Scientist: The target is a bacterial addiction module toxin of the HicA family: MPSIPRRVIEASLLIKGFVKEDGTHHCYFHHEYKGKRTGSYTYTSHGSGFKEYDDNLLNQMKKQLRLKRFGEVRDLLKCPMTKDLYNEKLREDGLID

The starting minibinder is: DQLEEEADVLEFVTSGFNSNVRNFRRAVERGDRAGAEAYLEQAEDYLAFFKWVFEDIRKELAQ

The predicted pose of the binder on its target:
């Protein structure tokens, strides 16, 4: 599968209900629902070697994002998984109310 | 290339906005009011992000 540019990943997360927290080496994105952190998160690295994320890097985000299948990771970080659909998946798994 | 990365983001936001507008129209045509409201809200999320993308591109072009 094609790599996903880091800036697209970051934009997608912000659009889909994640809140950015900048750090020295990493930029963290924490999922929120009804104003509260859900515990789902991921991060991107600031370094020039992380401008694009291939399938190996994207697959490492799966557990952090609390997704069961790799295809869902790509769906969230690009398309077609929406903010509402992601919330619904977490609710179905009993991770949010 | 930072402009190329920002162009990728602009295309992503544009595609997401267009997709939700198209789906909004289809929901209206079939009388699905709840679906139309959901697609509109999603389109608004993408629309709000355009401002940030344009600001970033203008800053890069000004360098």
């Amino acid at each position: 599968m094609p790599s996903i540019p880091r800036r697209v990943i970051e934009a997608s997360l912000l659009i889909k209900g994640f809140v950015k927290e900048d750090g020295t080496h990493h930029c963290y994105f924490h999922h929120e629902y009804k104003g509260k952190r859900t515990g789902s998160y991921t991060y991107t690295s600031h370094g020039s070697g992380f401008k694009e994320y291939d399938d190996n890097l994207l697959n490492q985000m799966k557990k952090q994002l609390r997704l069961k299948r790799f295809g869902e990771v790509r769906d969230l970080l690009k398309c077609p998984m929406t903010k509402d659909l992601y919330n619904e998946k977490l609710r179905e798994d009993g991770l949010i109310d | 290339d930072q402009l190329e990365e920002e162009a990728d983001v602009l295309e992503f936001v544009t595609s997401g906005f267009n997709s939700n507008v198209r789906n909004f129209r289809r929901a209206v045509e079939r009388g699905d009011r709840a679906g139309a409201e959901a697609y509109l809200e999603q389109a608004e999320d993408y629309l709000a992000f355009f401002k940030w993308v344009f600001e970033d591109i203008r800053k890069e072009l000004a360098q």

All structures and effects here come from prediction rather than measurement, so real binding may differ.

What does Phe49Trp do in the binder's second helix?

Colleague: It is predicted to destabilize the complex greatly. Phe49 rests against the target's Ala11, Leu14 and Ile15, a hydrophobic patch on a helix. With tryptophan, the binder cannot be placed reliably, perhaps because the larger ring crowds that patch.

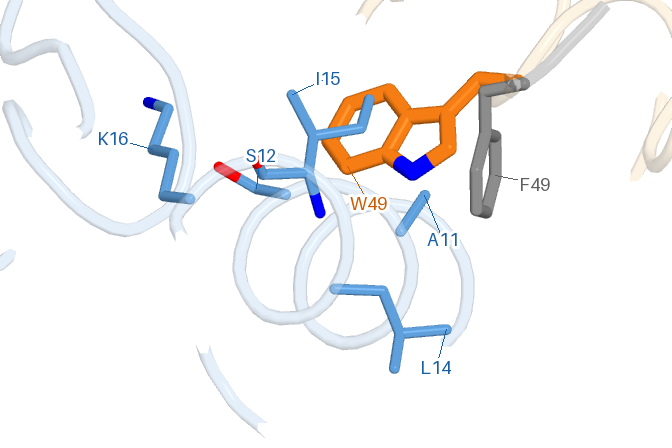
Phe49Trp is overlaid on the earlier pose, with the old side chain gray, the new one orange, and target residues including Ala11, Leu14 and Ile15 blue. Dashes in these pictures mark polar contacts in a single prediction; the description keeps to bonds found in a majority of the models.

Scientist: How about Gln42Tyr, on the same helix?

Colleague: That is expected to reduce affinity sharply. Gln42 touches and hydrogen-bonds to Thr82 in a target loop, whereas the variant has no dependable pose. A rigid aromatic ring may be too bulky here.

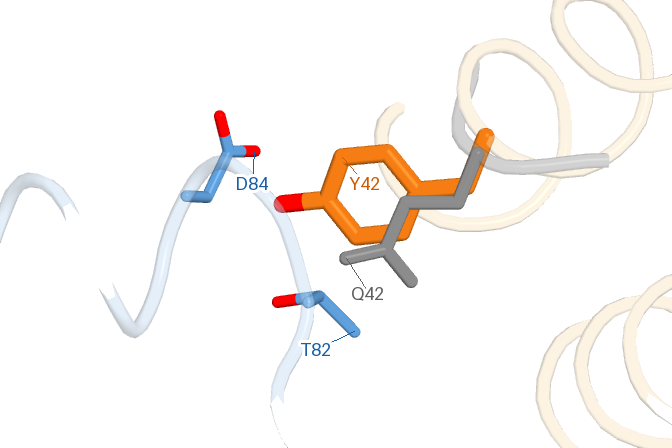
Gln42Tyr is overlaid on the earlier pose beside target Thr82 and Asp84.

Scientist: And Glu5Tyr, in the first helix?

Colleague: It is computed to be highly unfavorable. Glu5 forms a salt bridge with target Lys51, which neutral tyrosine cannot reproduce. That loss may be why the binder's placement becomes uncertain.

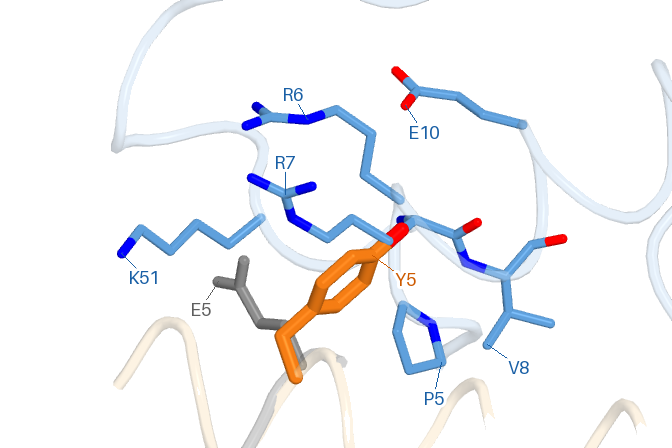
Glu5Tyr is superimposed on the earlier pose near target Arg7 and Lys51.

Scientist: What happens with Phe12Val + Tyr46Phe + Phe49Ala?

Colleague: Together they are expected to reduce affinity. Phe12, in the first helix, meets target Val8, Ala11, Ser12 and Lys78, while the binder's Tyr46 and Phe49 both touch target Ile15. The variant has no clear pose. Removing two rings probably sacrifices buried surface, but no single mutation can be blamed.

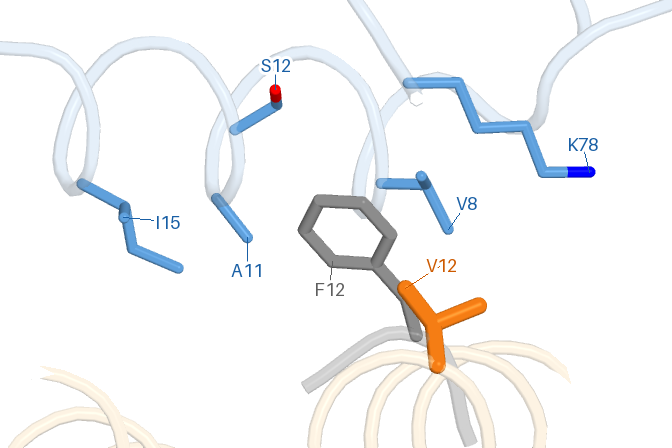
Phe12Val is overlaid on the earlier pose among target Val8, Ala11, Ser12 and Lys78.

Scientist: What about Val53Asp, in the second helix?

Colleague: Predicted affinity is essentially unchanged. Neither side chain keeps a contact with the target, which may be why the new charge is tolerated. The starting design remains the running best.

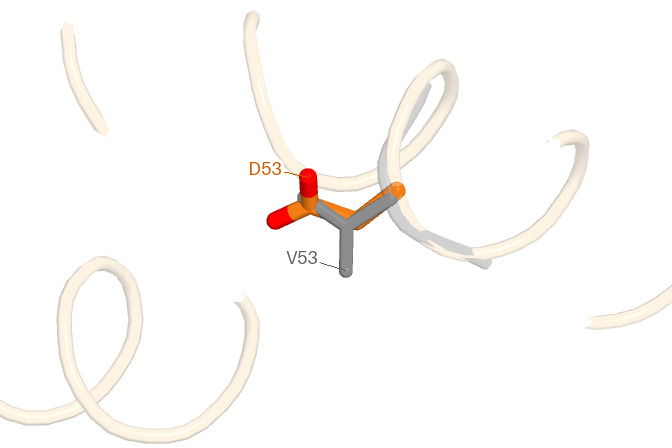
Val53Asp is shown with no target residue close enough to draw.

Scientist: And Phe49Asp?

Colleague: This mutation is predicted to destabilize the complex severely, leaving no trustworthy pose. It replaces the ring covering target Ala11, Leu14 and Ile15 with a carboxylate, which is probably costly to strip of water against a nonpolar surface.

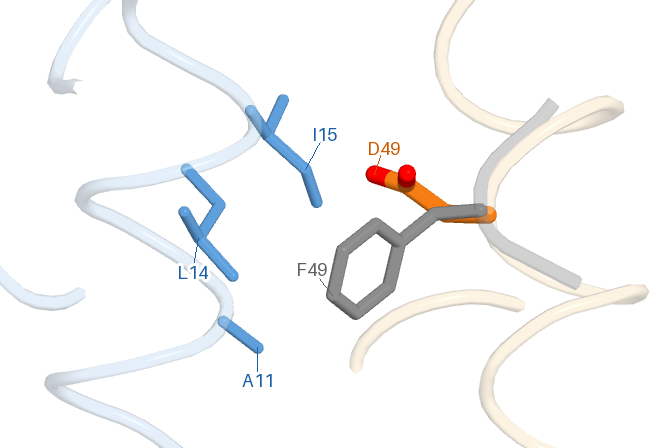
Phe49Asp is superimposed on the earlier pose beside target Ala11, Leu14 and Ile15.

Scientist: How does Phe12Ile fare?

Colleague: It is computed to be unfavorable. Phenylalanine reaches from the target's Val8, Ala11 and Ser12 to its loop residue Lys78, but with isoleucine the arrangement is uncertain. Both are hydrophobic, so the ring's reach or flat shape may matter.

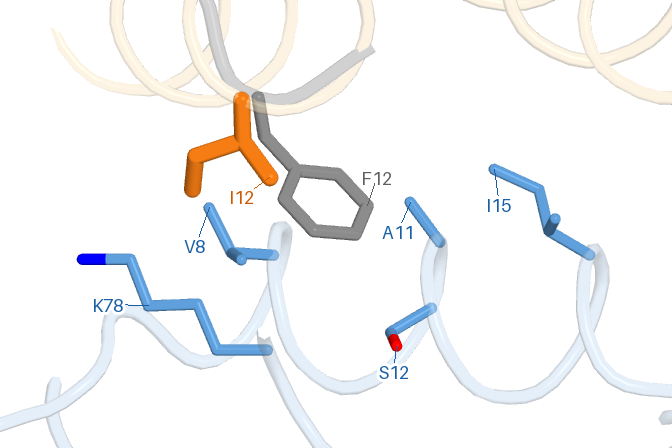
Phe12Ile is overlaid on the earlier pose near target Val8, Ala11, Ser12 and Lys78.

Scientist: What does Phe49His do?

Colleague: It is expected to enhance affinity, and this variant becomes the running best. Histidine lies against target Ala11, Leu14 and Ile15 just as phenylalanine does, so the contacts don't explain the gain. A smaller, more polar ring may simply fit more comfortably.

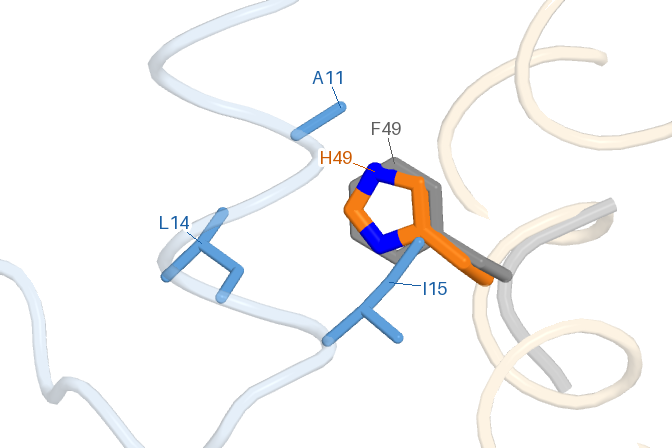
Phe49His is shown against target Ala11, Leu14 and Ile15.

Scientist: From there, what about Gln2Glu + Glu6Leu + His49Ala?

Colleague: The combination is computed to be about neutral, so it is not kept. In the first helix, Glu2 turns a glancing contact with target Arg7 into a salt bridge, while Leu6 trades a salt bridge with that arginine for packing. Ala49 retains only target Ile15, and the binder's Trp52 picks up target Ala11 and Leu14. Gains and losses may cancel.

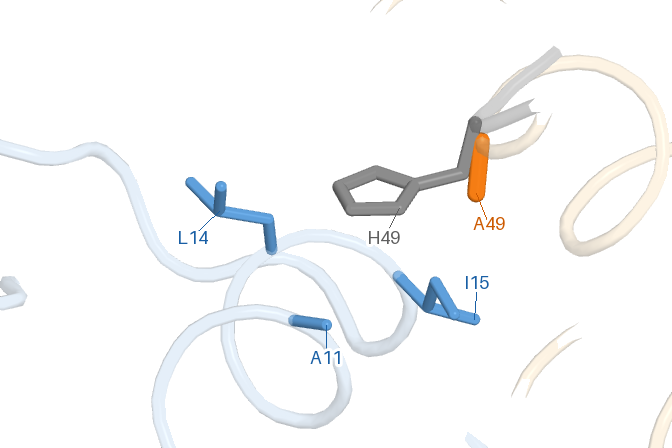
His49Ala is shown beside target Ala11, Leu14 and Ile15.

Scientist: And His49Leu?

Colleague: It is expected to reduce affinity substantially. Histidine's seat on target Ala11, Leu14 and Ile15 gives way to an uncertain pose. Hydrophobicity alone seems insufficient here, and leucine's branched shape may fit poorly.

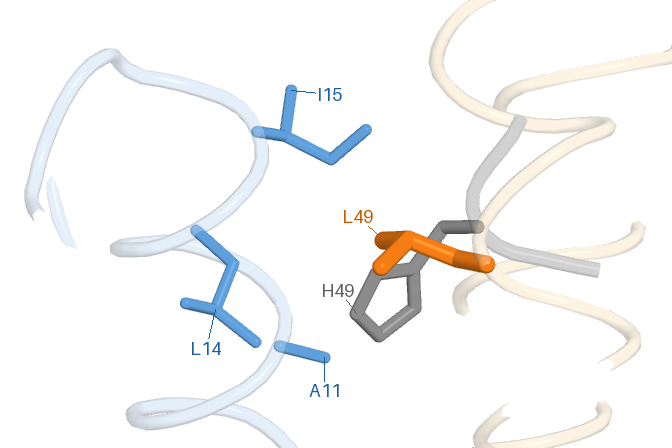
His49Leu appears with target Ala11, Leu14 and Ile15.

Scientist: What is the effect of Gln42Thr?

Colleague: It is predicted to stabilize the complex, and joins His49 in the running best. Threonine stays against target Thr82 but lacks glutamine's hydrogen bond to it. That bond appears dispensable, and a compact side chain may lose less freedom on meeting the loop.

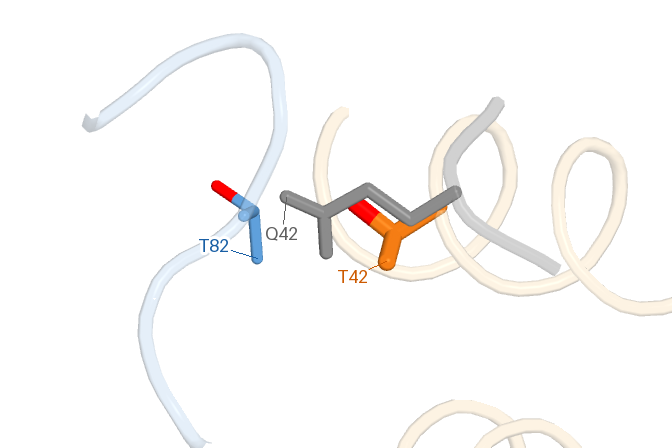
Gln42Thr is shown next to target Thr82.

Scientist: How about Ala48Pro, in the second helix?

Colleague: Here it is computed to be strongly unfavorable. Neither residue has a steady target contact, but the binder's His49 loses target Ala11, its Asp8 settles against target Pro5, and its Glu41 is no longer near the like-charged target Asp84. Proline lacks a backbone hydrogen-bond donor and may bend the helix, shifting the interface.

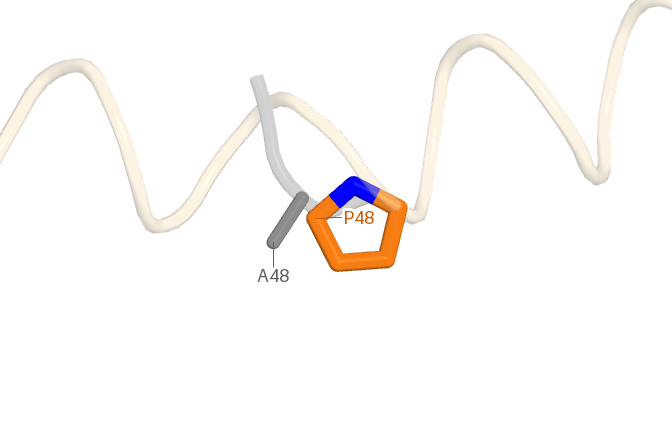
Ala48Pro is shown with no target residue within drawing range.

Scientist: And Gln2Tyr, near the binder's amino terminus?

Colleague: That is expected to reduce affinity. Tyrosine preserves the hydrogen bond to target Arg7 and adds packing against it, so the contacts offer no explanation for the decline.

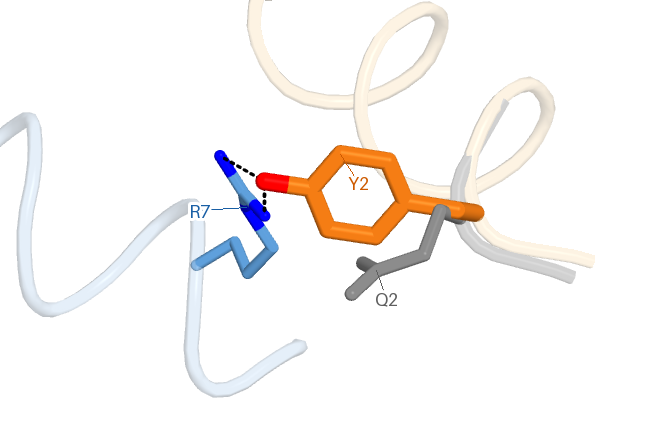
Gln2Tyr is shown beside target Arg7.

Scientist: What about Asp45Gly?

Colleague: Glycine is predicted to destabilize the complex greatly. Asp45 makes a salt bridge with target Lys83, and the variant has no reliable placement. Losing the charge pair and loosening the second helix with a flexible residue could both contribute.

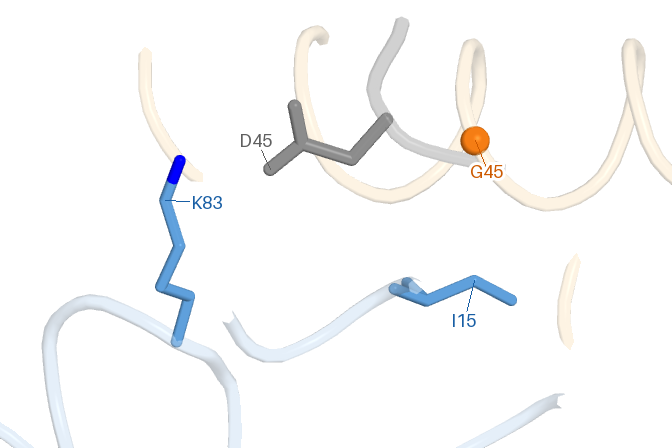
Asp45Gly appears with target Ile15 and Lys83.

Scientist: How does Asp8Ser + Phe12Ile + Thr42Arg compare?

Colleague: The set is computed to be very unfavorable. In the running best, Asp8 grazes target Pro5 and Val8, Phe12 spans the patch from target Val8 to Lys78, and Thr42 meets target Thr82. The new contacts cannot be assigned with confidence. Phe12Ile is already unfavorable alone in an earlier prediction, but the other mutations' shares are unknown.

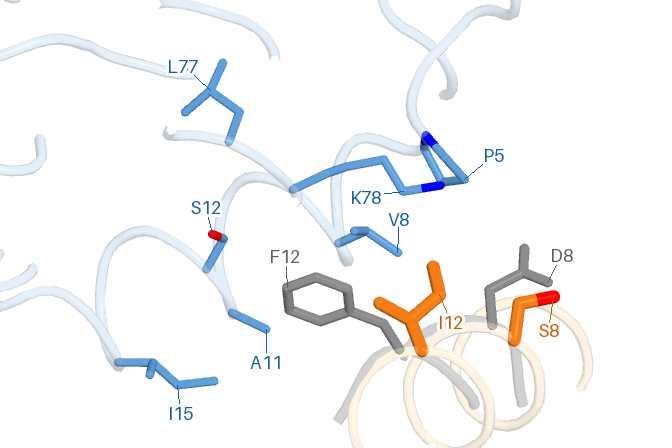
Phe12Ile and Asp8Ser are overlaid on the earlier pose near target Pro5, Val8, Ala11 and Lys78.

Scientist: And Gln2Glu by itself?

Colleague: It is expected to leave affinity about where it is. A hydrogen bond to target Arg7 becomes a salt bridge, which may add little at a helix end where water competes. The running best keeps Gln2.

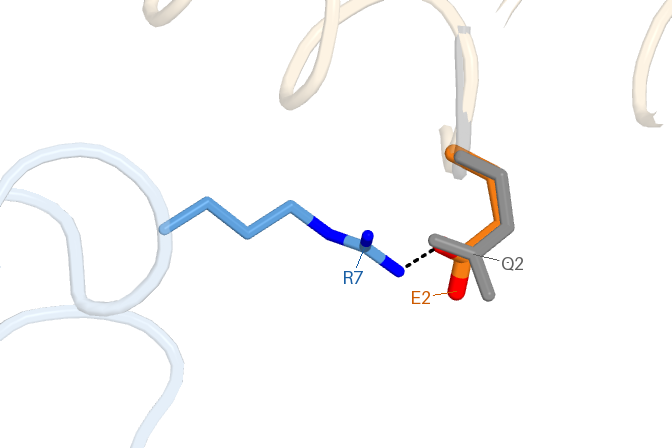
Gln2Glu is shown next to target Arg7.

Scientist: What happens with Glu6Leu + His49Ala + Asp56Glu?

Colleague: These mutations are predicted to stabilize the complex, and all three enter the running best. Glu6 and Asp56 have no steady target contacts beforehand, whereas Leu6 lies against target Arg7 and the longer Glu56 reaches it from the second helix to form a salt bridge. Ala49 keeps target Ala11 and Ile15 but not Leu14.

Elsewhere, the binder's Trp52 gains packing with target Arg7, and its Asp45 with target Ile15 and Lys83. Its Glu5 loses a salt bridge to target Arg7, and its Phe12 loses target Ala11 and Ser12. The earlier neutral variant containing Glu6Leu + His49Ala hints that Glu56 matters, but it also differs at positions 2 and 42, so the credit stays with the group.

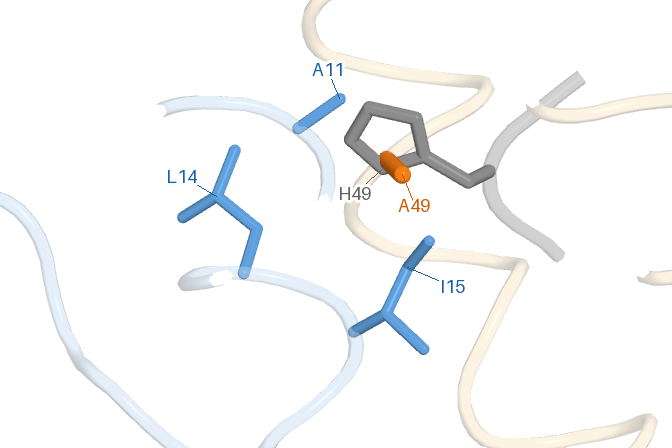
His49Ala appears against target Ala11, Leu14 and Ile15.

Scientist: What about Val9Ile + Phe12Tyr + Ala49Trp?

Colleague: They are expected to reduce affinity sharply. Val9 touches target Arg7, Phe12 meets target Val8 and Lys78, and Ala49 faces target Ala11 and Ile15. Enlarging all three leaves the pose unresolved. Crowding is plausible, as with Phe49Trp, though the effects cannot be separated.

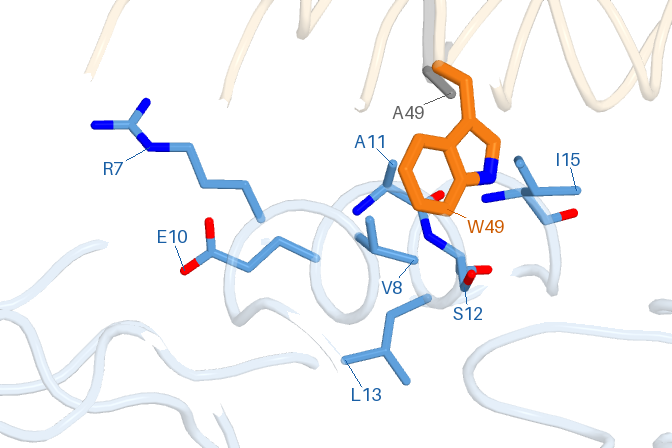
Ala49Trp is superimposed on the earlier pose near target Glu10, Ala11 and Ile15.

Scientist: And Ala48Pro on the present running best?

Colleague: This time it is computed to be favorable, and it is kept. Alanine and proline both just brush target Leu14, so the contacts don't account for the reversal. Perhaps a helix distortion that is costly beside His49 becomes useful with Ala49, Leu6 and Glu56 in place.

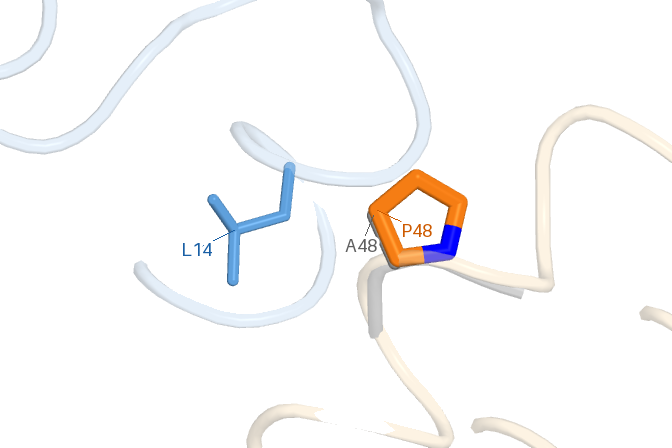
Ala48Pro is shown beside target Leu14.

Scientist: Which design comes out best overall?

Colleague: It carries Glu6Leu + Gln42Thr + Ala48Pro + Phe49Ala + Asp56Glu, which together are expected to enhance affinity greatly over the start, with a confidently predicted interface. Its sequence is: DQLEELADVLEFVTSGFNSNVRNFRRAVERGDRAGAEAYLETAEDYLPAFKWVFEEIRKELAQ

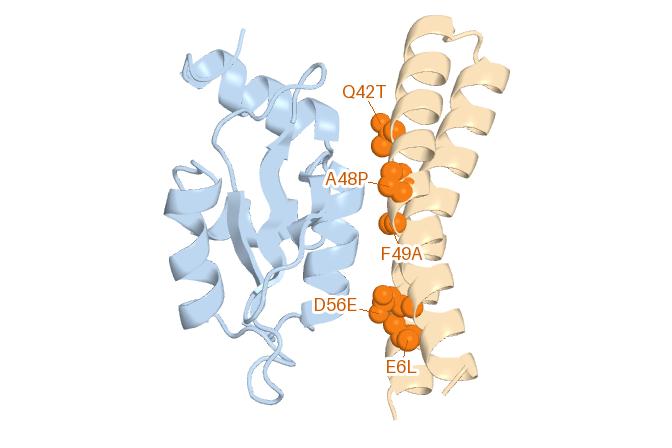
The final complex shows the target in pale blue, the binder in pale orange, and side chains that differ from the start as orange spheres.

Scientist: So what does this target want from a binder?

Colleague: The predictions favor nonpolar cover for the target helix running through Arg7 and Ile15. Binder Phe12 meets target Val8 and nearby Lys78, binder Tyr46 and a small Ala49 meet target Ile15, and binder Trp52 spans target Arg7, Glu10, Ala11 and Leu14. Around that arginine, they favor aliphatic packing from the binder's Leu6 and Val9 together with an acidic Glu56. Farther along the interface, they favor a compact Thr42 against target Thr82 and an acidic Asp45 paired with target Lys83.

They disfavor tryptophan, leucine or aspartate at binder position 49, isoleucine at 12, tyrosine at 2, 5 or 42, and glycine at 45. Proline at 48 is favored only with Leu6, Ala49 and Glu56 present, so it should not be assumed to suit another design.